# Fitting a helical minibinder to a HicB family antitoxin

The chemical problem at this site is how to cover exposed aromatic and aliphatic side chains while accommodating the charged groups scattered among them. Nonpolar surface is favorable to bury, but a charge taken out of water needs a partner. The target is a type II toxin-antitoxin system HicB family antitoxin from Chloroflexota, and the binder is a 77-residue protein of three helices.

Target sequence: MELEDYLAVPYVLAFETVQLPDGRWVRRAEYPELPGCYADAESAVEALDRLEVEQVRYLQERLARGEPIPVPRPPLPGRALGAQRLAFARWLVKEGKLSEQLAES

Starting binder: SKLTPEQRKLARKIVKEAIEEANDIIRILVKRRKKAREKGNKKREKKYSEQIDKVINGLIDIPSPKGFQSYANFLFQ

Co-folded model of the target and the binder:
Amino acid sequence: MELEDYLAVPYVLAFETVQLPDGRWVRRAEYPELPGCYADAESAVEALDRLEVEQVRYLQERLARGEPIPVPRPPLPGRALGAQRLAFARWLVKEGKLSEQLAES
Amino acid sequence: SKLTPEQRKLARKIVKEAIEEANDIIRILVKRRKKAREKGNKKREKKYSEQIDKVINGLIDIPSPKGFQSYANFLFQ
Repeated sequence: MELEDYLAVPYVLAFETVQLPDGRWVRRAEYPELPGCYADAESAVEALDRLEVEQVRYLQERLARGEPIPVPRPPLPGRALGAQRLAFARWLVKEGKLSEQLAES
Repeated sequence: SKLTPEQRKLARKIVKEAIEEANDIIRILVKRRKKAREKGNKKREKKYSEQIDKVINGLIDIPSPKGFQSYANFLFQ
């Protein structure tokens, strides 16, 4: 598999709040299935943006070194809306965490 | 409202799948934000960033005890 193939794998995104050694709290975005692949920032969206850059660097290094890269599931073909996706989206709307406008396309 | 042991077990299984669906929603929003950025539409770009942040907050909450209970209650209302 080439770099582009790994970038299409839907690795699980996780987010957390982490306390730095200096006592400050930051937001962390990470791929737990890619050990050590994470980025920190003051906002979660910035951490996610930094993680996208870090993921490329991480994968390039492992490919160059011939190290194994986990593939926990195949690249996503794009899913139709399933019952679980609809239920979760509705829960996000109910909790005020997502607008109805997500469903507009 | 109180969940039966069977409902709680089912909710845990669905929560694991819901995390993957949240990731998919984030991916969709990131793609929409990128298209808005390429078109120079800063208002839509900002709107999608705000939506991404809201979904991330839901993703952080759902595995927590409070978030799990809220989601499970929603599923079995």

All structures and changes in binding described here are computed predictions, not experimental observations.

At the start, the binder's first helix reaches target P10 to L13 and a stretch that includes target R79 and F88. The second lies against target F15, V45, L92 and K97, and the third meets the target helix around W91. Each design is compared with its parent, the best sequence so far, and every substitution is in the binder.

## 1. Position 17

Changing E to T at position 17 gives what is expected to be a stronger binder. The glutamate, in the first helix, rests against target Q84, whereas threonine has no lasting partner. Nearby, binder E21 gains a hydrogen bond to the backbone of target A87, and binder D24 and I25 settle against target L81 and A89, although binder A18 leaves target F88. The benefit may therefore come from how the helix sits. This design becomes the parent.

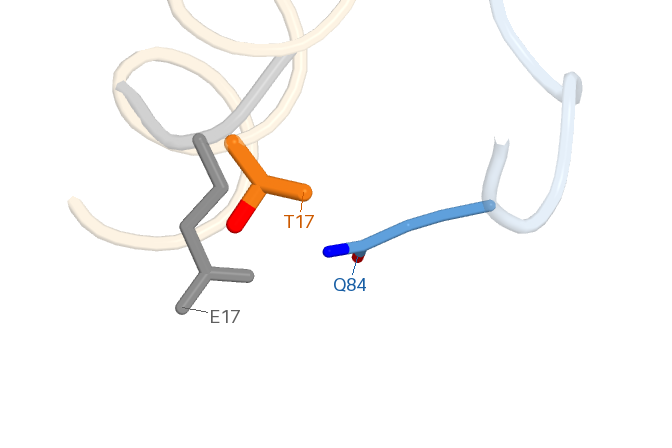
E to T at position 17 beside target Q84, with the old side chain gray, the new one orange and the target blue. Throughout, dashed lines are the polar contacts of just the one model drawn; the text counts only contacts that most of the models share.

## 2. Position 32

With R to V at position 32, the design is expected to be a weaker binder. Arginine reaches from the first helix to graze target L102, A103 and E104, and valine loses these contacts. Packing of binder V55 against target L98 and of binder S70 against target W91 also goes. Arginine's length and charge plausibly suit this acidic loop, and the parent keeps it.

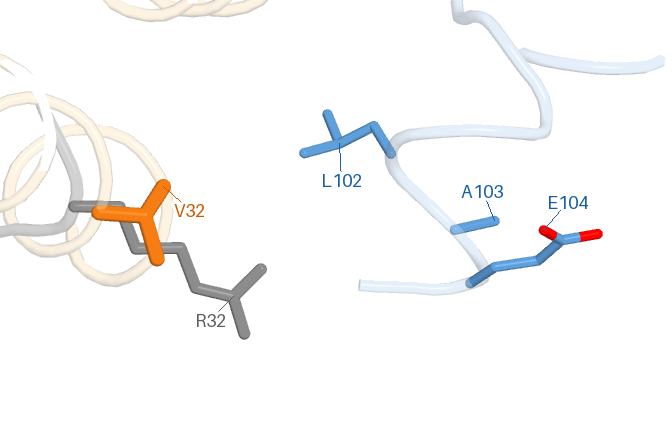
R to V at position 32, with target L102, A103 and E104.

## 3. Position 70

A much weaker binder is expected from S to N at position 70. This third-helix serine lies against target W91 and hydrogen-bonds to both W91 and E95. With asparagine the complex cannot be modelled reliably, so it is only an inference that the larger amide fits poorly in the hydroxyl's place. Serine stays.

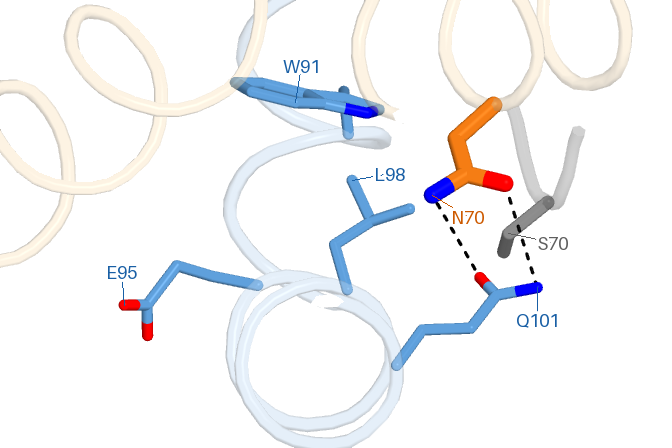
S to N at position 70, with target W91, E95, L98 and Q101.

## 4. Positions 54 and 71

This design pairs K to G at position 54 with Y to F at position 71 and is expected to be a weaker binder. In the second helix, lysine's packing against target K97 dwindles to glycine's faint contact with target L92 and K97. In the third, tyrosine spans target F88 and W91, while phenylalanine keeps only W91. Binder A18 regains target F88, and binder V55 loses target L98. This comparison alone cannot divide the blame, and the parent stands.

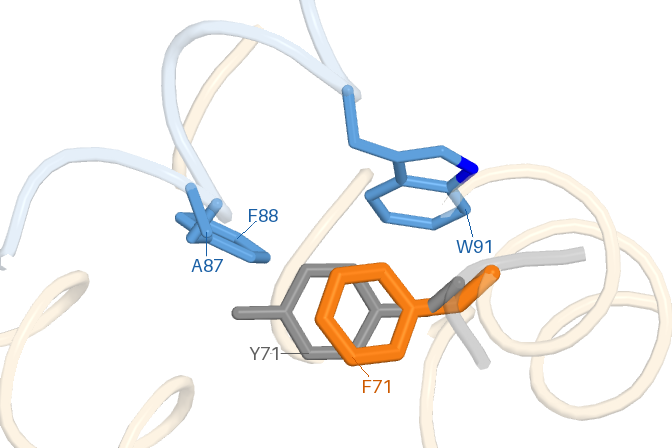
Y to F at position 71, with target A87, F88 and W91.

## 5. Positions 55 and 58

Together, V to E at position 55 and G to L at position 58 are expected to make a far weaker binder. In the parent's second helix, valine nestles against target L92 and L98, and glycine lies just within reach of target F88, W91 and L92. No dependable arrangement emerges for the variant. A charge among leucines could be responsible, as could bulk in a tight space. Neither substitution is kept.

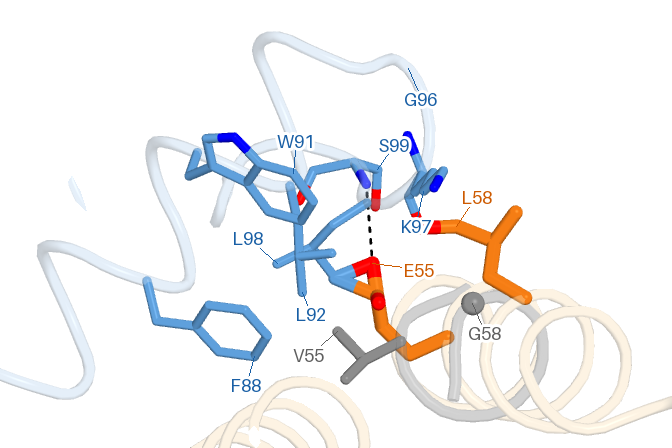
V to E at position 55 and G to L at position 58, with target residues including F88, W91, L92 and L98.

## 6. Position 24

The design with D to W at position 24 is expected to be a weaker binder. Both side chains lean from the first helix onto target L81, so the large indole finds no new partner. Binder Q51 even gains a hydrogen bond to target S99, and the contacts do not explain the decline. Aspartate is retained.

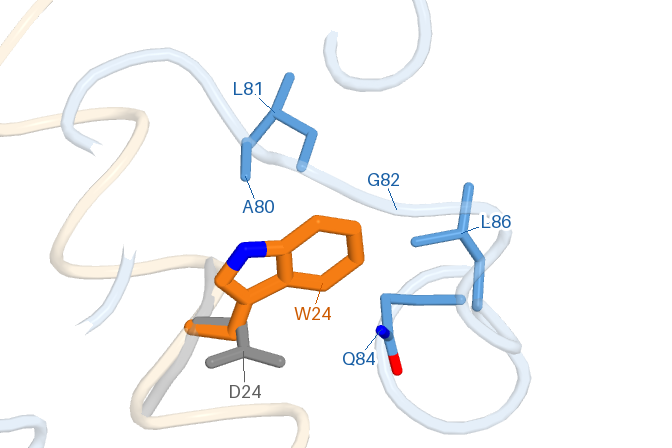
D to W at position 24, with target residues including L81, Q84 and L86.

## 7. Positions 27 and 31

Combining R to K at position 27 with K to Q at position 31, both in the first helix, is expected to give a much weaker binder. Binder R27 lies on target P10 and hydrogen-bonds to the backbone of target Y11, while binder K31 has no regular partner. The variant's placement is uncertain. Loss of the guanidinium group is the natural suspect, but its effect is not isolated. The pair is dropped.

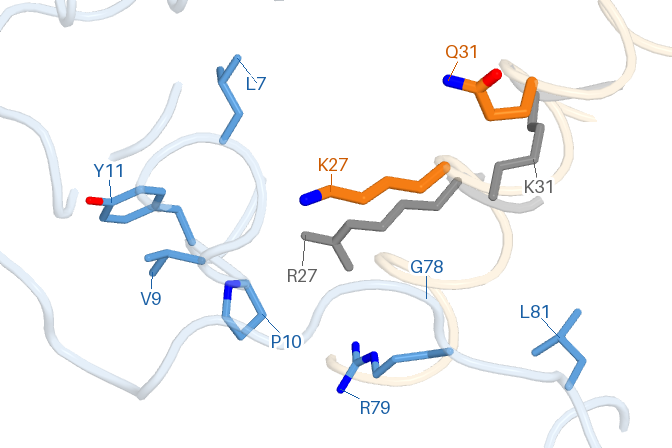
R to K at position 27 and K to Q at position 31, with target residues including P10, Y11 and R79.

## 8. Positions 17 and 32

Here T to E at position 17 accompanies R to K at position 32, and a far weaker binder is expected. Neither residue at 17 holds the target steadily in this comparison, and lysine gives up arginine's light contact with target L102 to E104. Binder E21 loses a hydrogen bond to the backbone of target F88, while binder Q51 and V55 part from target L98 and L92. These scattered losses suggest a shift across two helices. The parent is unchanged.

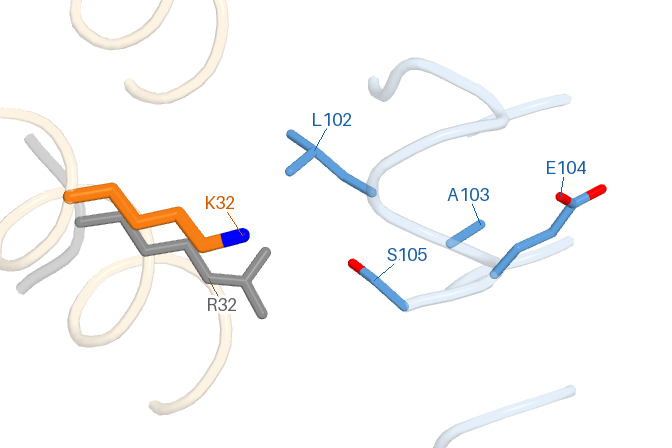
R to K at position 32, with target L102, A103, E104 and S105.

## 9. Positions 31 and 77

With K to R at position 31 and Q to M at position 77, the design is expected to be a much weaker binder. In the parent, K31 makes no persistent contact, and the terminal Q77 only brushes target K94. The variant has no trustworthy bound structure, and such sparse contacts leave the large decline unexplained. Both substitutions are set aside.

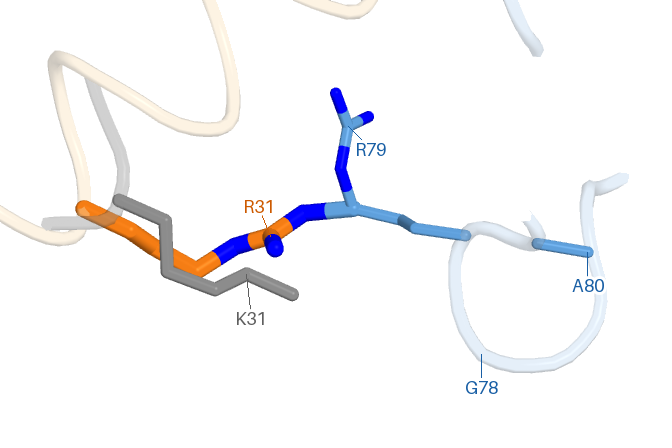
K to R at position 31, with target G78, R79 and A80.

## 10. Position 71

Substituting Y to S at position 71 is expected to produce a far weaker binder. Tyrosine lies against target F88 and W91, and serine keeps a hydroxyl but discards the ring. Although the new complex cannot be placed with confidence, uncovering these aromatic residues is a likely cost. Tyrosine remains.

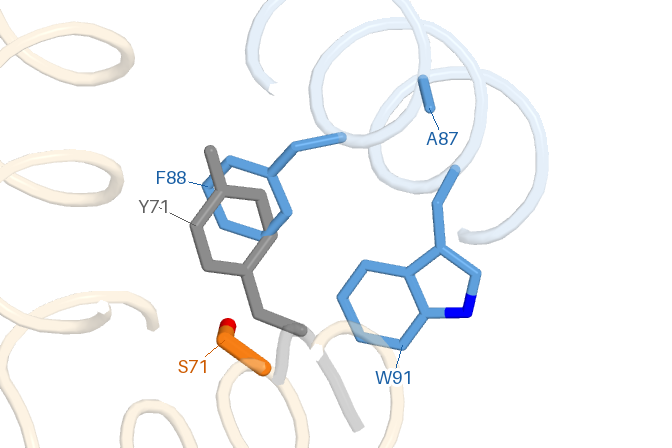
Y to S at position 71, with target A87, F88 and W91.

## 11. Position 54

On its own, K to G at position 54 is expected to make a stronger binder. Lysine lies against target K97, while glycine only skims target L92 and K97, so the substitution may relieve repulsion between positive charges. Binder N57 now meets target K97, binder A18 returns to target F88, and binder D24 trades target L81 for a salt bridge with target R85. Binder V55 loses target L98.

This becomes the parent, carrying T17 and G54. Design 4 differs from it only by phenylalanine at 71, which ties that design's decline to losing the tyrosine hydroxyl.

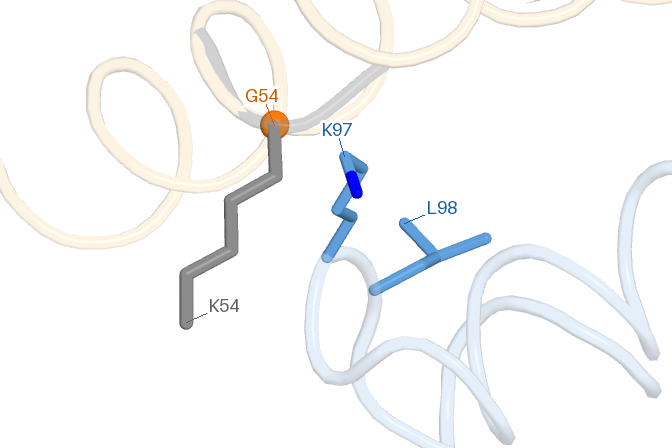
K to G at position 54, with target K97 and L98.

## 12. Position 24

A weaker binder is expected from D to E at position 24. The longer acid preserves the salt bridge with target R85 and adds contact with target L81, but binder N57 loses its hydrogen bond to target R27. That distant loss may outweigh the local gain. Aspartate stays, having outranked both larger replacements.

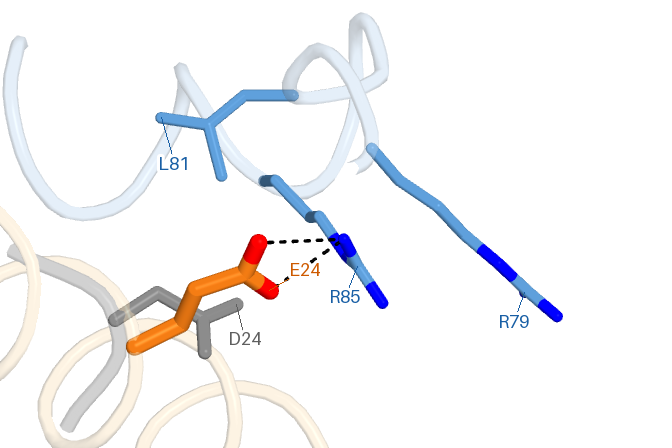
D to E at position 24, with target R79, L81 and R85.

## 13. Position 32

Taken alone, R to K at position 32 is expected to give a weaker binder. Arginine's glancing contact with target L102 disappears, and target R85 loses both its packing with binder E21 and its salt bridge with binder D24. Since lysine and valine both fall short, arginine's reach or guanidinium group seems to matter beyond charge alone. The parent keeps R32.

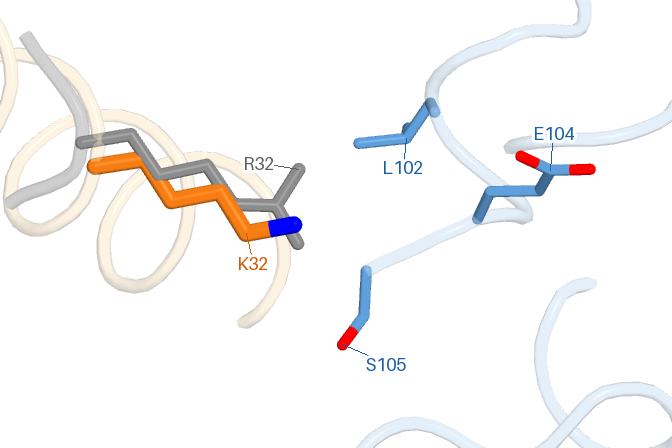
R to K at position 32, with target L102, E104 and S105.

## 14. Positions 58 and 71

The design carrying G to E at position 58 and Y to L at position 71 is expected to be a much weaker binder. Glycine sits close to target F88, W91, L92 and K97, and tyrosine covers the same aromatic pair. The variant yields no reliable complex. Glutamate may crowd a largely nonpolar patch, and leucine may replace the ring poorly, but the effects cannot be separated. Neither is carried forward.

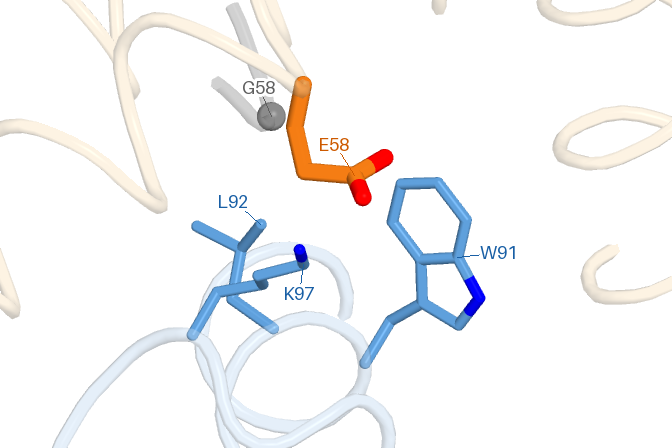
G to E at position 58, with target W91, L92 and K97.

## 15. Position 59

Changing L to V at position 59 is expected to yield a far weaker binder. Leucine extends from the second helix onto F15 in a target strand, and with valine the binding geometry is unresolved. Valine is shorter and less comfortable in a helix, and either property could contribute. Leucine is kept.

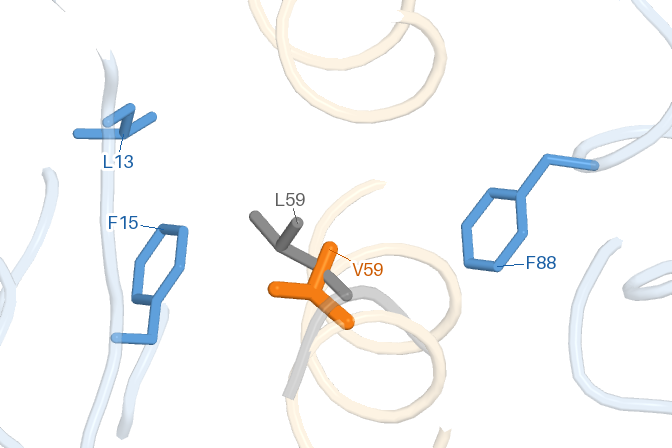
L to V at position 59, with target L13, F15 and F88.

## 16. Positions 21 and 62

When E to Q at position 21 joins I to N at position 62, a much weaker binder is expected. The parent's glutamate touches target R85 and F88 and hydrogen-bonds to the backbone of target L86 and A89. Its second-helix isoleucine rests on target F88 and W91. The variant's contacts cannot be assigned reliably. A neutral amide may accept backbone hydrogen bonds less well, and asparagine may suit the aromatic patch poorly. The parent stands.

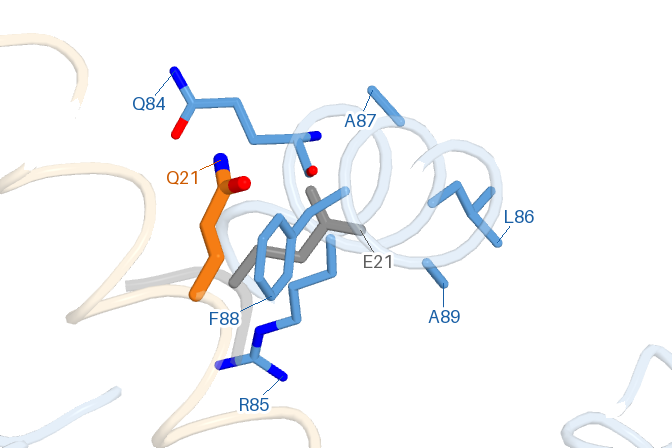
E to Q at position 21, with target Q84 through A89.

## 17. Positions 22 and 63

Pairing A to G at position 22 with P to Q at position 63 is expected to give a stronger binder. In the first helix, glycine retains only a trace of alanine's contact with target F88. In the second, glutamine grazes target F15, where proline had no steady partner. Binder I26, L59 and D61 gain packing against target F15, F88 and K97, respectively. Binder L29 leaves target L102, and binder K34 loses a salt bridge with target E52.

Removing a methyl group may let neighbors approach, and replacing proline may relax the helix, but neither substitution can be credited alone. Both are kept.

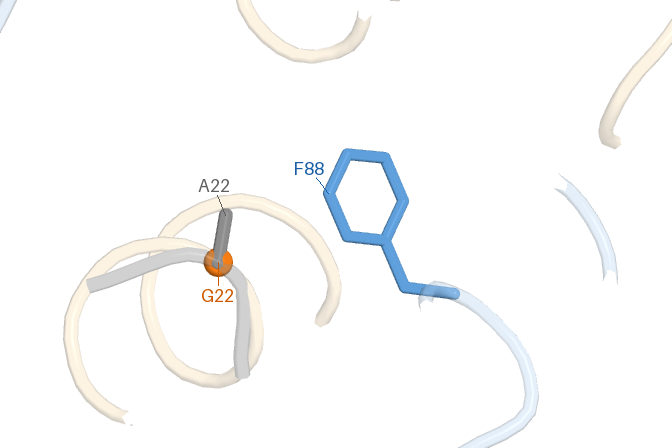
A to G at position 22, with target F88.

## The best design and what the target wants

Design 17 ranks highest and is expected to be a much stronger binder than the start, with a confidently modelled interface. It carries E to T at position 17, A to G at position 22, K to G at position 54 and P to Q at position 63.

Final binder: SKLTPEQRKLARKIVKTAIEEGNDIIRILVKRRKKAREKGNKKREKKYSEQIDGVINGLIDIQSPKGFQSYANFLFQ

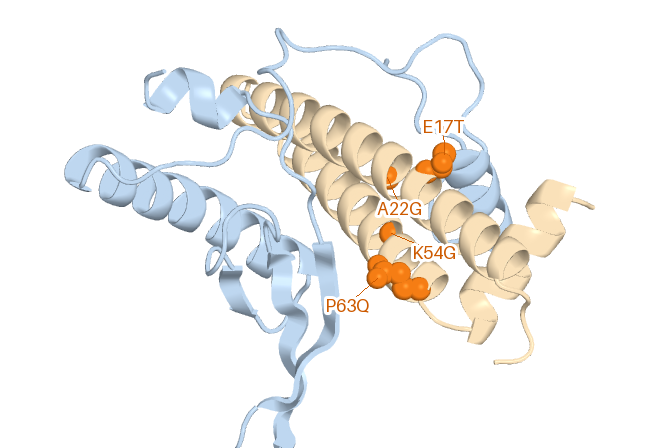
The final complex, with the target pale blue, the binder pale orange and the side chains that differ from the start as orange spheres.

The predictions favor nonpolar cover for target F15, F88 and W91. Binder L59 bridges F15 and F88, with binder I26, I56 and I60 on the former and I62 on the latter. Binder Y71 spans F88 and W91, preferably with both ring and hydroxyl, while binder F74 adds to W91 and binder V55 covers target L92.

Around this core they favor particular polar groups: a small hydroxyl at binder position 70 for target W91 and E95, and binder E21 and R27 for the target backbone. Aspartate is preferred at position 24 and arginine at 32, which in the final model pair with target R79 and E104. Glycine outranks lysine at 54, beside target K97, and threonine outranks glutamate at 17.

The predictions argue against shortening position 59 or enlarging 24 or 70. More tentatively, because the substitutions come in pairs, they disfavor charge at 55, a side chain at 58, polarity at 62 and replacement of binder E21 or R27. Even conservative exchanges, such as lysine for arginine at 32 or phenylalanine for tyrosine at 71, are expected to make a weaker binder.